# Antibody Fv design against an Azospirillum DUF6455 protein

The target is a DUF6455 domain-containing protein from Azospirillum; the sequence used may cover just one domain of it.

Target sequence: MEARVDQIEQRALNMPRMMRRLGVDSEAAYGCGLGLMIARAARRCSQCRTVETCTAWLGRPAADTAHRDFCPNAELFERLAG

The site is mostly helical, with exposed hydrophobic side chains bordered by glutamates and arginines. The binder is an antibody Fv.

Starting design: VH: QVQLQESGPGLVKPSETLSLTCTVSGGSISSIPYHWGWIRQPPGKGLEWIGSILAYVFTNYNPSLKSRVTISVDTSKNQFSLKMNSMTAADTAVYYCARAIFEDDDDSGDSFGFYFDYWGQGTLVTVSS VL: QSALTQPPSVSGAPGQRVAISCTGSSANISDSNYVHWYQQLPRTAPKLLIYGKDNRPSGVPDRFSGSQSGTSASLVITGLQPEDEADYFCQSLDKNSFRAVFGTGTKVTVL

Computed backbone of the complex, before any changes:
């Protein structure tokens, strides 16, 4: 019960952190008419089975490309960062 | 069961700022993929979307109102808010908060919808000159 | 940006069929961009009636149905009843700007 609630909140925090780490400017994306893609990305994150892996990766100070192995939005965010 | 409740003043003077709050119960305002929106309805008229927010990610506004509208969240209180500057008589309306759902076709990913499944009861805001 | 277009009013006797049209630009309505419908009873908040062009939420009678083709959508009420007297709004998403766009509204009168 508590773990499920924590996972819901953690999903919400992980998405903007992932976007920021990968260099996605969310305001610029919405301003360029890419809001549909961000909404689809949020839906993918809501169903993601790798929340704990994502949380751990974001908690590390050094960036790498391991996100490509677990994040359903890796390709999308890299394209949006561009 | 998610419930939404608007609160704020029912009377605003011309040129002043409207401040409304929507309190959400039965669900978390930060639960993706849900968006949270404000919609208004002048008496006897239709529905106008003001804007919506996806918590932590982005806020989007009706272009005709964008210069004077701010939508924000307070996740510690499970609330989201509307501020609208420079109110005029044309802004007299019932203001609704609502939850929005974005869905797409998992098979093709081409089809989509964005709709409001839970609404507050609405609060009448009168701008009195 | 423009509102979706609906007739201002439709009417029918109890038991009859009425239909409400909703039309928009290709950015607002297409075979991949679904229309939703809301019922607003007098002095109440709108209530979701049809979503994703043709799905009924739990509690909505099967005499309400939706369909959509091209840049047009339709809400049909069969077996019209006095409690169906309400305002009906269609709504879609402007895909280019991610804005919710409501229709102009249709008043249904039961004669």

Binder residues carry H: (heavy chain) or L: (light chain), and target residues have no prefix. Numbering is sequential along each chain. All structures and binding effects here are predictions from modelled interfaces, not measurements.

At the start, CDR-H1 lies along Glu9, Ala12 and Ser46, and CDR-H2 reaches from Glu9 to Tyr30. CDR-H3 covers Leu36 and Ala39 and pairs aspartates with Arg40 and Arg43, while CDR-L3 also rests on Leu36. Each trial modifies the best design so far and is compared with it; substitutions carry forward only where stated.

## Trial 1

H:p.Phe58Tyr + H:p.Phe102Met + H:p.Glu103Val + H:p.Phe112Ile brings a predicted loss in complex formation. H:Tyr58 trades Glu27 and Tyr30 for Ile38, H:Met102 no longer packs on Arg40, and H:Ile112 loses Leu36. H:Val103 gives up a marginal contact with Arg43. Removing aromatic rings from CDR-H3 may leave the Leu36–Arg40 surface poorly covered.

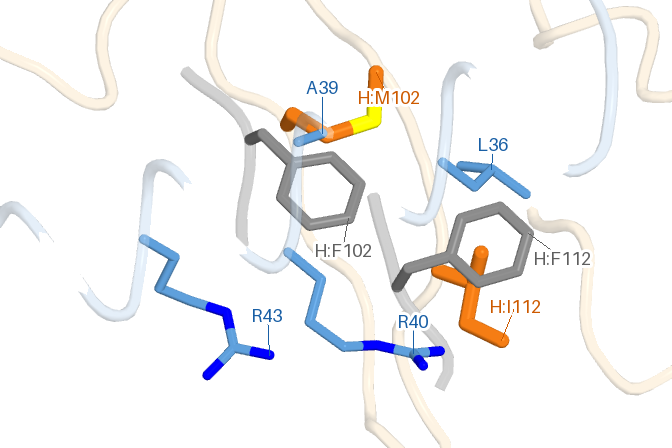
H:p.Phe102Met and H:p.Phe112Ile near Leu36, Ala39, Arg40 and Arg43, with old side chains gray, new ones orange and target residues blue. The close-ups each come from a single predicted structure, whose polar contacts are dashed; the description keeps to bonds found in a majority of the models.

## Trial 2

With H:p.Pro33Val + H:p.Phe58Ile + H:p.Phe102Trp + H:p.Asp106Ser, binding drops, per the model. The larger H:Trp102 extends to Arg43, but H:Ser106 cannot keep the salt bridge to that arginine. H:Val33 leaves Arg43 and only grazes Ser46, and H:Ile58 keeps Tyr30 without Glu27. These losses seem to outweigh the extra aromatic surface.

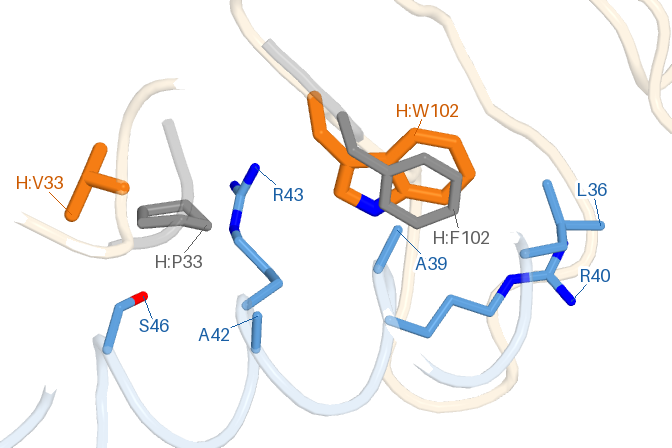
H:p.Phe102Trp and H:p.Pro33Val beside Leu36, Ala39, Arg40, Arg43 and Ser46.

## Trial 3

H:p.Tyr56Pro makes the binder no more or less sticky in the prediction. Proline, in CDR-H2, keeps Ala12 but loses the tyrosine's hydrogen bond to Glu9 and its packing on Leu13. The tyrosine appears dispensable, although new contacts, such as H:Leu54 on Ala42, may compensate.

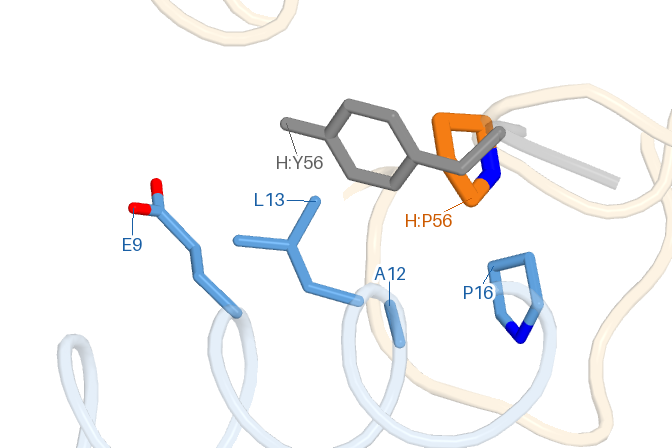
H:p.Tyr56Pro with Glu9, Ala12, Leu13 and Pro16.

## Trial 4

For H:p.Pro33Phe + H:p.Val57Thr + H:p.Asp106Arg + H:p.Asp110Pro, the computed consequence is weaker binding. H:Phe33 retains Arg43 and Ser46, and H:Pro110 adds a backbone hydrogen bond to Arg40, but the more polar H:Thr57 leaves Met15. Arg43 loses its salt bridges to H:Asp104 and position H:106, plausibly because the new arginine puts like charges together.

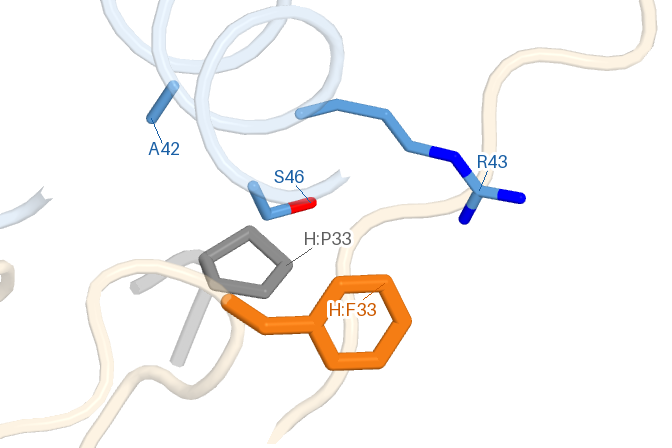
H:p.Pro33Phe next to Ala42, Arg43 and Ser46.

## Trial 5

Modelled binding falls with H:p.Ser30Trp + H:p.Ser31Lys + H:p.Phe58Val + H:p.Phe102Tyr. H:Trp30 exchanges a hydrogen bond to Glu9 for packing on Ala12, H:Lys31 loses a faint contact with Ile8, and H:Val58 shifts from Glu27 toward Ser26. H:Tyr102 matches the phenylalanine's contacts, yet H:Gly109 loses Arg40 and H:Phe112 loses Leu36, suggesting that CDR-H3 sits less snugly.

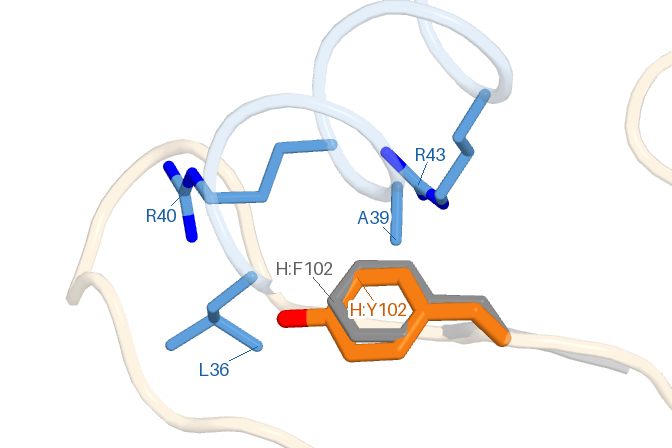
H:p.Phe102Tyr against Leu36, Ala39, Arg40 and Arg43.

## Trial 6

H:p.Tyr56Asp + H:p.Phe58Ile + H:p.Asp106Glu + L:p.Phe98His leaves the binder far less sticky, by prediction. The complex cannot be placed reliably, so the new contacts are unknown. The set removes hydrophobic rings from Leu13, Tyr30 and Leu36 at once and may put an acid near Glu9; any of these could contribute.

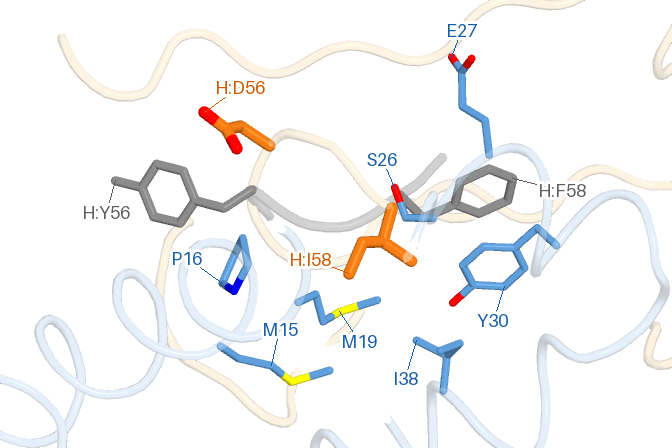
H:p.Phe58Ile and H:p.Tyr56Asp with Met15, Pro16, Glu27, Tyr30 and Ile38.

## Trial 7

H:p.Phe58Val + H:p.Phe102Leu gives a predicted loss in binding. H:Val58 holds Tyr30 but not Glu27, while H:Leu102 still packs on Leu36, Ala39 and Arg40. However, H:Asp104 and H:Asp106 both stop pairing with Arg43. The ring at H:102 may help position the loop's acids, though this pair of substitutions cannot establish that.

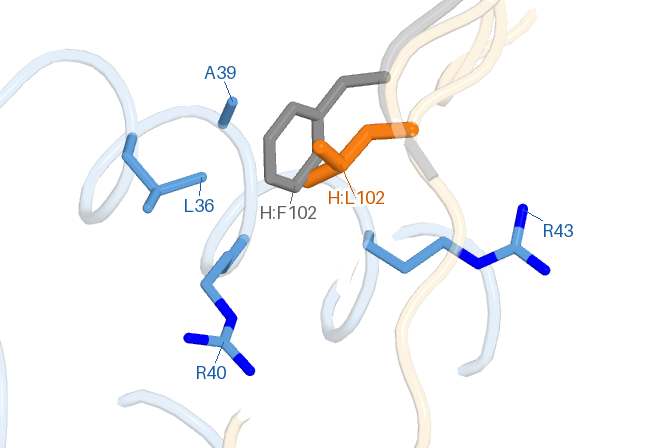
H:p.Phe102Leu facing Leu36, Ala39, Arg40 and Arg43.

## Trial 8

With H:p.Gly109Tyr + H:p.Asp110Tyr, binding holds steady, per the model. In CDR-H3, H:Tyr109 preserves the backbone hydrogen bond to Arg40, packs on that residue and hydrogen-bonds to Arg44. H:Tyr110 makes no lasting contact, and H:Ser30 loses its bond to Glu9. More contacts need not mean a better design.

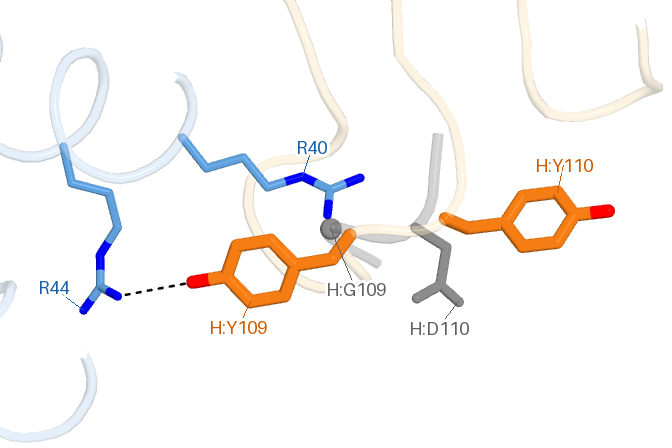
H:p.Gly109Tyr and H:p.Asp110Tyr near Arg40 and Arg44.

## Trial 9

H:p.Leu54Arg + H:p.Phe58Tyr is predicted to make the binder much less sticky. No dependable arrangement of the complex emerges. H:Leu54 lies just within reach of Tyr30 and Ala42, where a long, charged arginine may be hard to fit, but its effect cannot be separated from the tyrosine's.

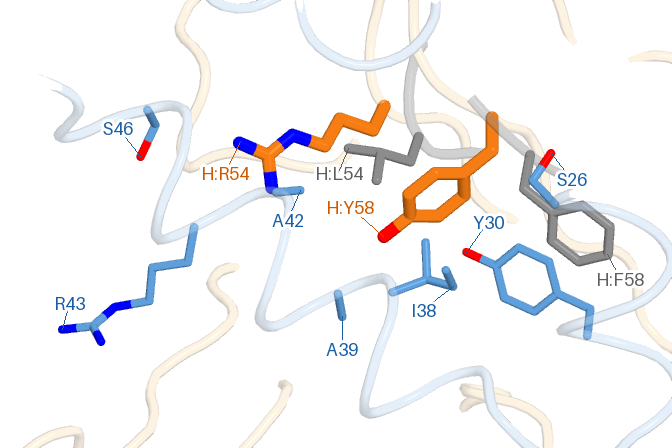
H:p.Phe58Tyr and H:p.Leu54Arg with Tyr30, Ile38, Ala39, Ala42 and Arg43.

## Trial 10

H:p.Phe58Leu makes no appreciable difference to computed complex formation. Leucine lets go of Glu27 but stays on Tyr30. Hydrophobic packing in this part of CDR-H2 therefore seems achievable without an aromatic ring.

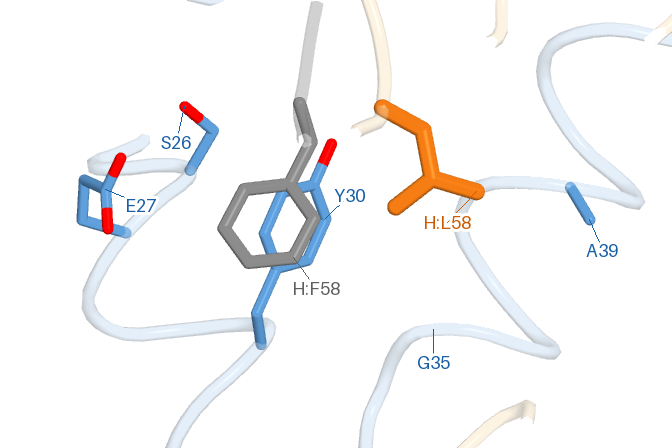
H:p.Phe58Leu beside Ser26, Glu27, Tyr30, Gly35 and Ala39.

## Trial 11

Predicted binding declines with H:p.Phe58Met + H:p.Glu103Leu + H:p.Asp110His + L:p.Phe98Leu. H:Met58 moves from Glu27 and Tyr30 to Ile38 and Ala39, and the smaller L:Leu98 no longer reaches Ala39. H:Leu103 and H:His110 contribute little directly, but they remove acids near the target's arginines. That may explain why the salt bridges to Arg43 disappear.

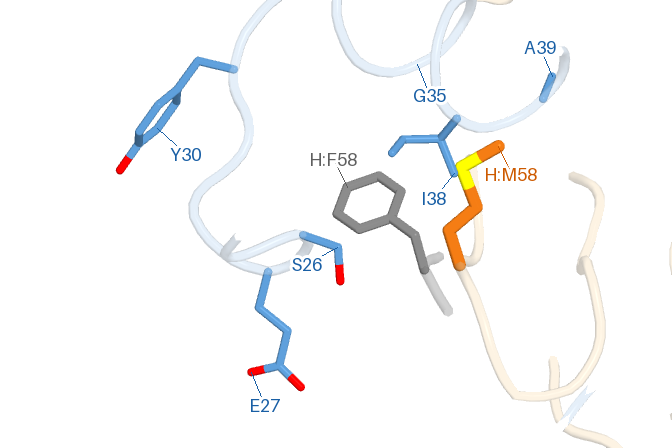
H:p.Phe58Met among Glu27, Tyr30, Ile38 and Ala39.

## Trial 12

H:p.Asn60Ser makes the binder stickier in the model. The asparagine has no stable contact, whereas serine packs on Tyr30. L:Ser97 also gains a backbone hydrogen bond to Tyr30 and H:Ser28 reaches Ile8, though H:Val57 leaves Met15. The shorter side chain probably lets Tyr30 settle between CDR-H2 and CDR-L3. This becomes the best design so far.

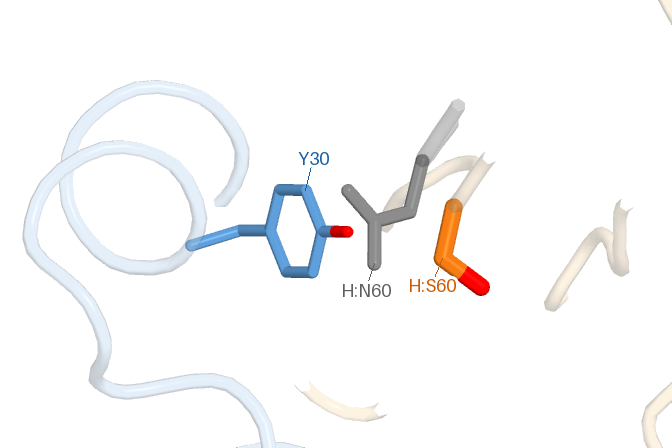
H:p.Asn60Ser next to Tyr30.

## Trial 13

For H:p.Pro33Ile + H:p.Glu103Gly + L:p.Lys95Arg + L:p.Ser97Ala, the predicted result is a loss. H:Ile33 abandons Arg43 and Ser46 for Ile8, and L:Ala97 lacks the backbone hydrogen bond to Tyr30. H:Gly103 and L:Arg95 stay peripheral. Alanine retains the same backbone, so the missing bond suggests a shift in the loop or the docking.

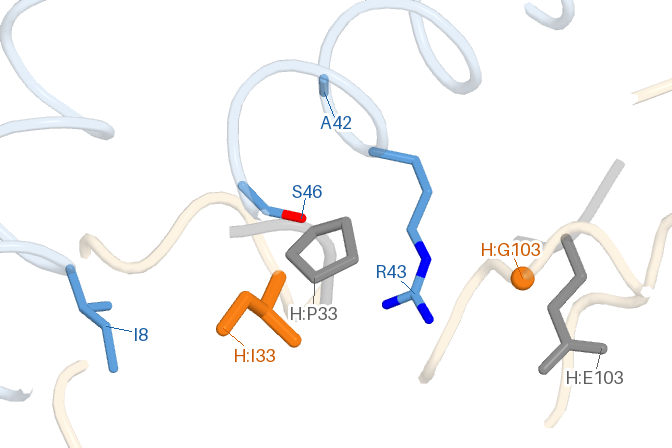
H:p.Pro33Ile and H:p.Glu103Gly with Ile8, Ala42, Arg43 and Ser46.

## Trial 14

With H:p.Ser30Leu + H:p.Ser31Asp + H:p.Ile32Leu + L:p.Ser97Thr, binding rises, per the model. H:Leu30 packs on Glu9 and Ala12, and H:Asp31 on Ile8, where the serines only brush the target. H:Leu32 adds Arg11 and Met15 to Ala12, Cys45 and Ser46, while L:Thr97 preserves the bond to Tyr30. H:Ser28 replaces H:Tyr56 in hydrogen-bonding to Glu9. Fuller CDR-H1 packing is a likely reason, though no substitution is isolated. The whole set carries forward.

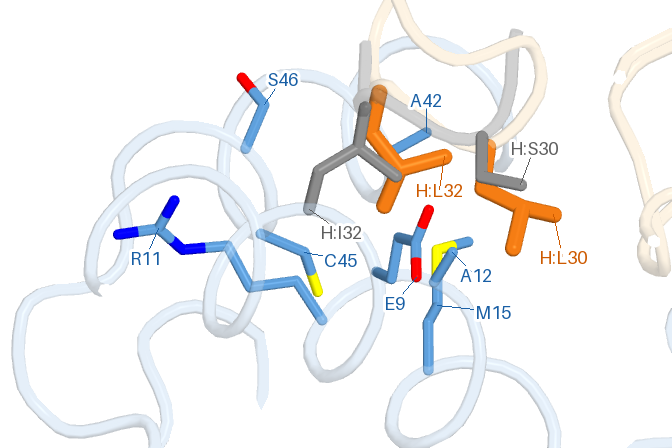
H:p.Ile32Leu and H:p.Ser30Leu against Glu9, Arg11, Ala12, Met15, Cys45 and Ser46.

## Trial 15

H:p.Phe58Tyr + L:p.Tyr34Pro renders the binder less sticky, as modelled. H:Tyr58 gains a hydrogen bond to Tyr30 but loses Gly35, and H:Phe112 comes off Leu36. Position L:34, in CDR-L1, has no stable target contact before or after. Proline there might disturb neighbouring loops, but the contacts do not settle the cause.

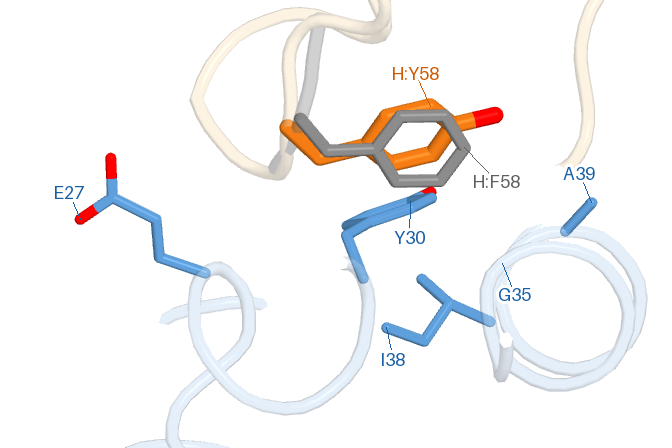
H:p.Phe58Tyr near Glu27, Tyr30, Gly35, Ile38 and Ala39.

## Trial 16

H:p.Leu30Ile + H:p.Phe112Tyr + L:p.Thr97Val + L:p.Phe98Lys has a computed cost for complex formation. H:Ile30 keeps Glu9 and Ala12, but H:Tyr112 loses Leu36 and L:Val97 loses the bond to Tyr30. L:Lys98 leaves Gly35, Leu36 and Ala39 for Gly33 in a target loop. A charged side chain probably suits that nonpolar patch poorly.

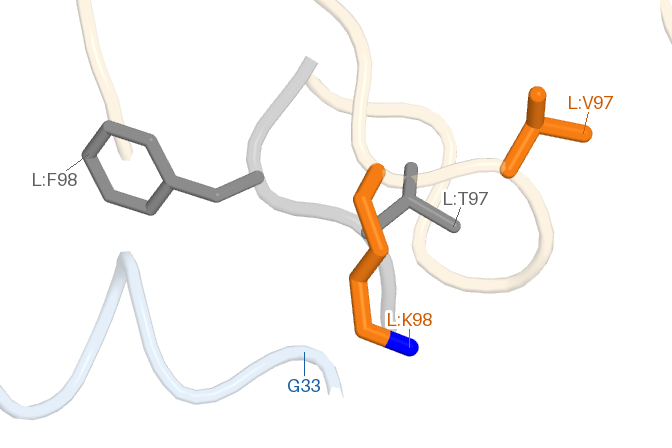
L:p.Phe98Lys and L:p.Thr97Val near Gly33, with the old binder superposed on the new pose.

## Trial 17

With H:p.His35Lys + H:p.Ser60Leu + H:p.Phe102Tyr + H:p.Asp104Val, binding drops sharply, per the model. H:Val104 cannot form the aspartate's salt bridges to Arg40 and Arg43. H:Tyr102 gains a backbone hydrogen bond to Arg43 but stops packing on Leu36 and Arg40. H:Leu60 still meets Tyr30, while H:Lys35 loses a slight contact with Ala39. Losing charge pairing and hydrophobic cover together likely explains the size of the drop.

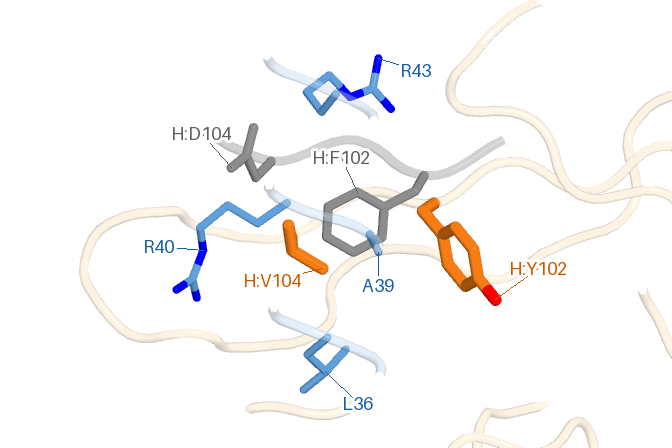
H:p.Phe102Tyr and H:p.Asp104Val with Leu36, Ala39, Arg40 and Arg43.

## Trial 18

H:p.Pro33Asp + H:p.Tyr56Gly makes the binder stickier, by prediction. Where proline packs on Ser46, H:Asp33 hydrogen-bonds to it and forms a salt bridge with Arg43. H:Gly56 gives up Leu13, and H:Leu30 takes over that contact. The new charge pair is a plausible source of the gain, although the space freed by glycine may also help. Both substitutions carry forward.

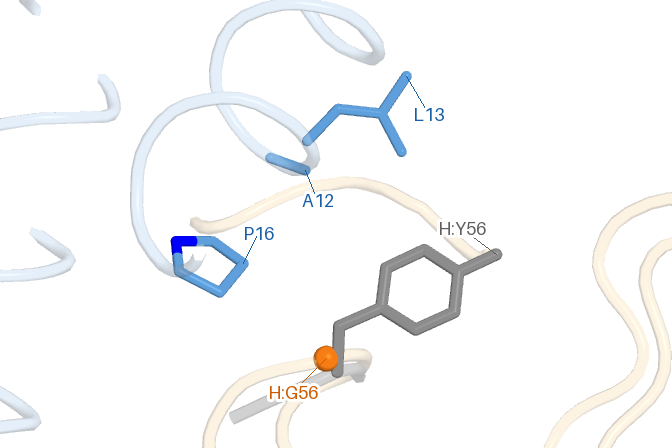
H:p.Tyr56Gly beside Ala12, Leu13 and Pro16.

## The resulting design

The best design overall combines the substitutions of trials 12, 14 and 18. It is predicted to bind far better than the starting design, with a confidently modelled interface.

Final sequence: VH: QVQLQESGPGLVKPSETLSLTCTVSGGSILDLDYHWGWIRQPPGKGLEWIGSILAGVFTSYNPSLKSRVTISVDTSKNQFSLKMNSMTAADTAVYYCARAIFEDDDDSGDSFGFYFDYWGQGTLVTVSS VL: QSALTQPPSVSGAPGQRVAISCTGSSANISDSNYVHWYQQLPRTAPKLLIYGKDNRPSGVPDRFSGSQSGTSASLVITGLQPEDEADYFCQSLDKNTFRAVFGTGTKVTVL

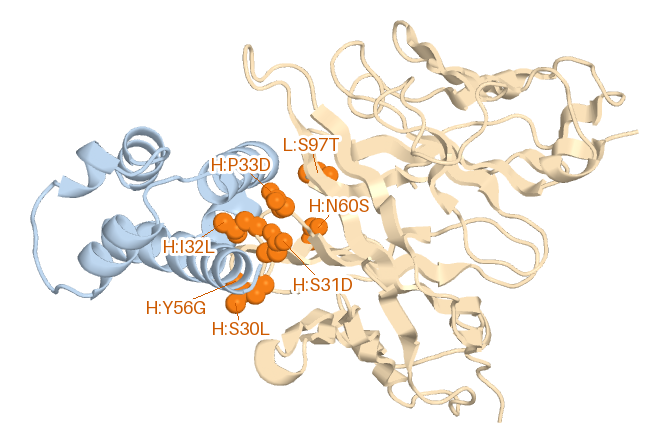
The whole final complex, with the target pale blue, the binder pale orange and side chains that differ from the start as orange spheres.

## What this target wants

The predictions favor close CDR-H1 packing, with leucines at H:30 and H:32 covering Ala12, Leu13 and Met15, H:Asp31 on Ile8 and H:Ser28 bonded to Glu9. They also favor acids facing the arginines: H:Asp33 for Arg43 and H:Asp104 for Arg40. Position H:56 needs no large side chain.

Around Tyr30, the preferred arrangement is a small serine at H:60, phenylalanine at H:58 (leucine does about as well in the starting design), and serine or threonine at L:97. Phenylalanines at H:102, H:112 and L:98 cover the Leu36–Ala39 patch; every design replacing one fares worse in the model, though always alongside other changes.

The predictions argue against stripping acids from CDR-H3 positions H:104 and H:106, adding positive charge near Arg40 and Arg43, and placing charged or polar side chains on the hydrophobic patch.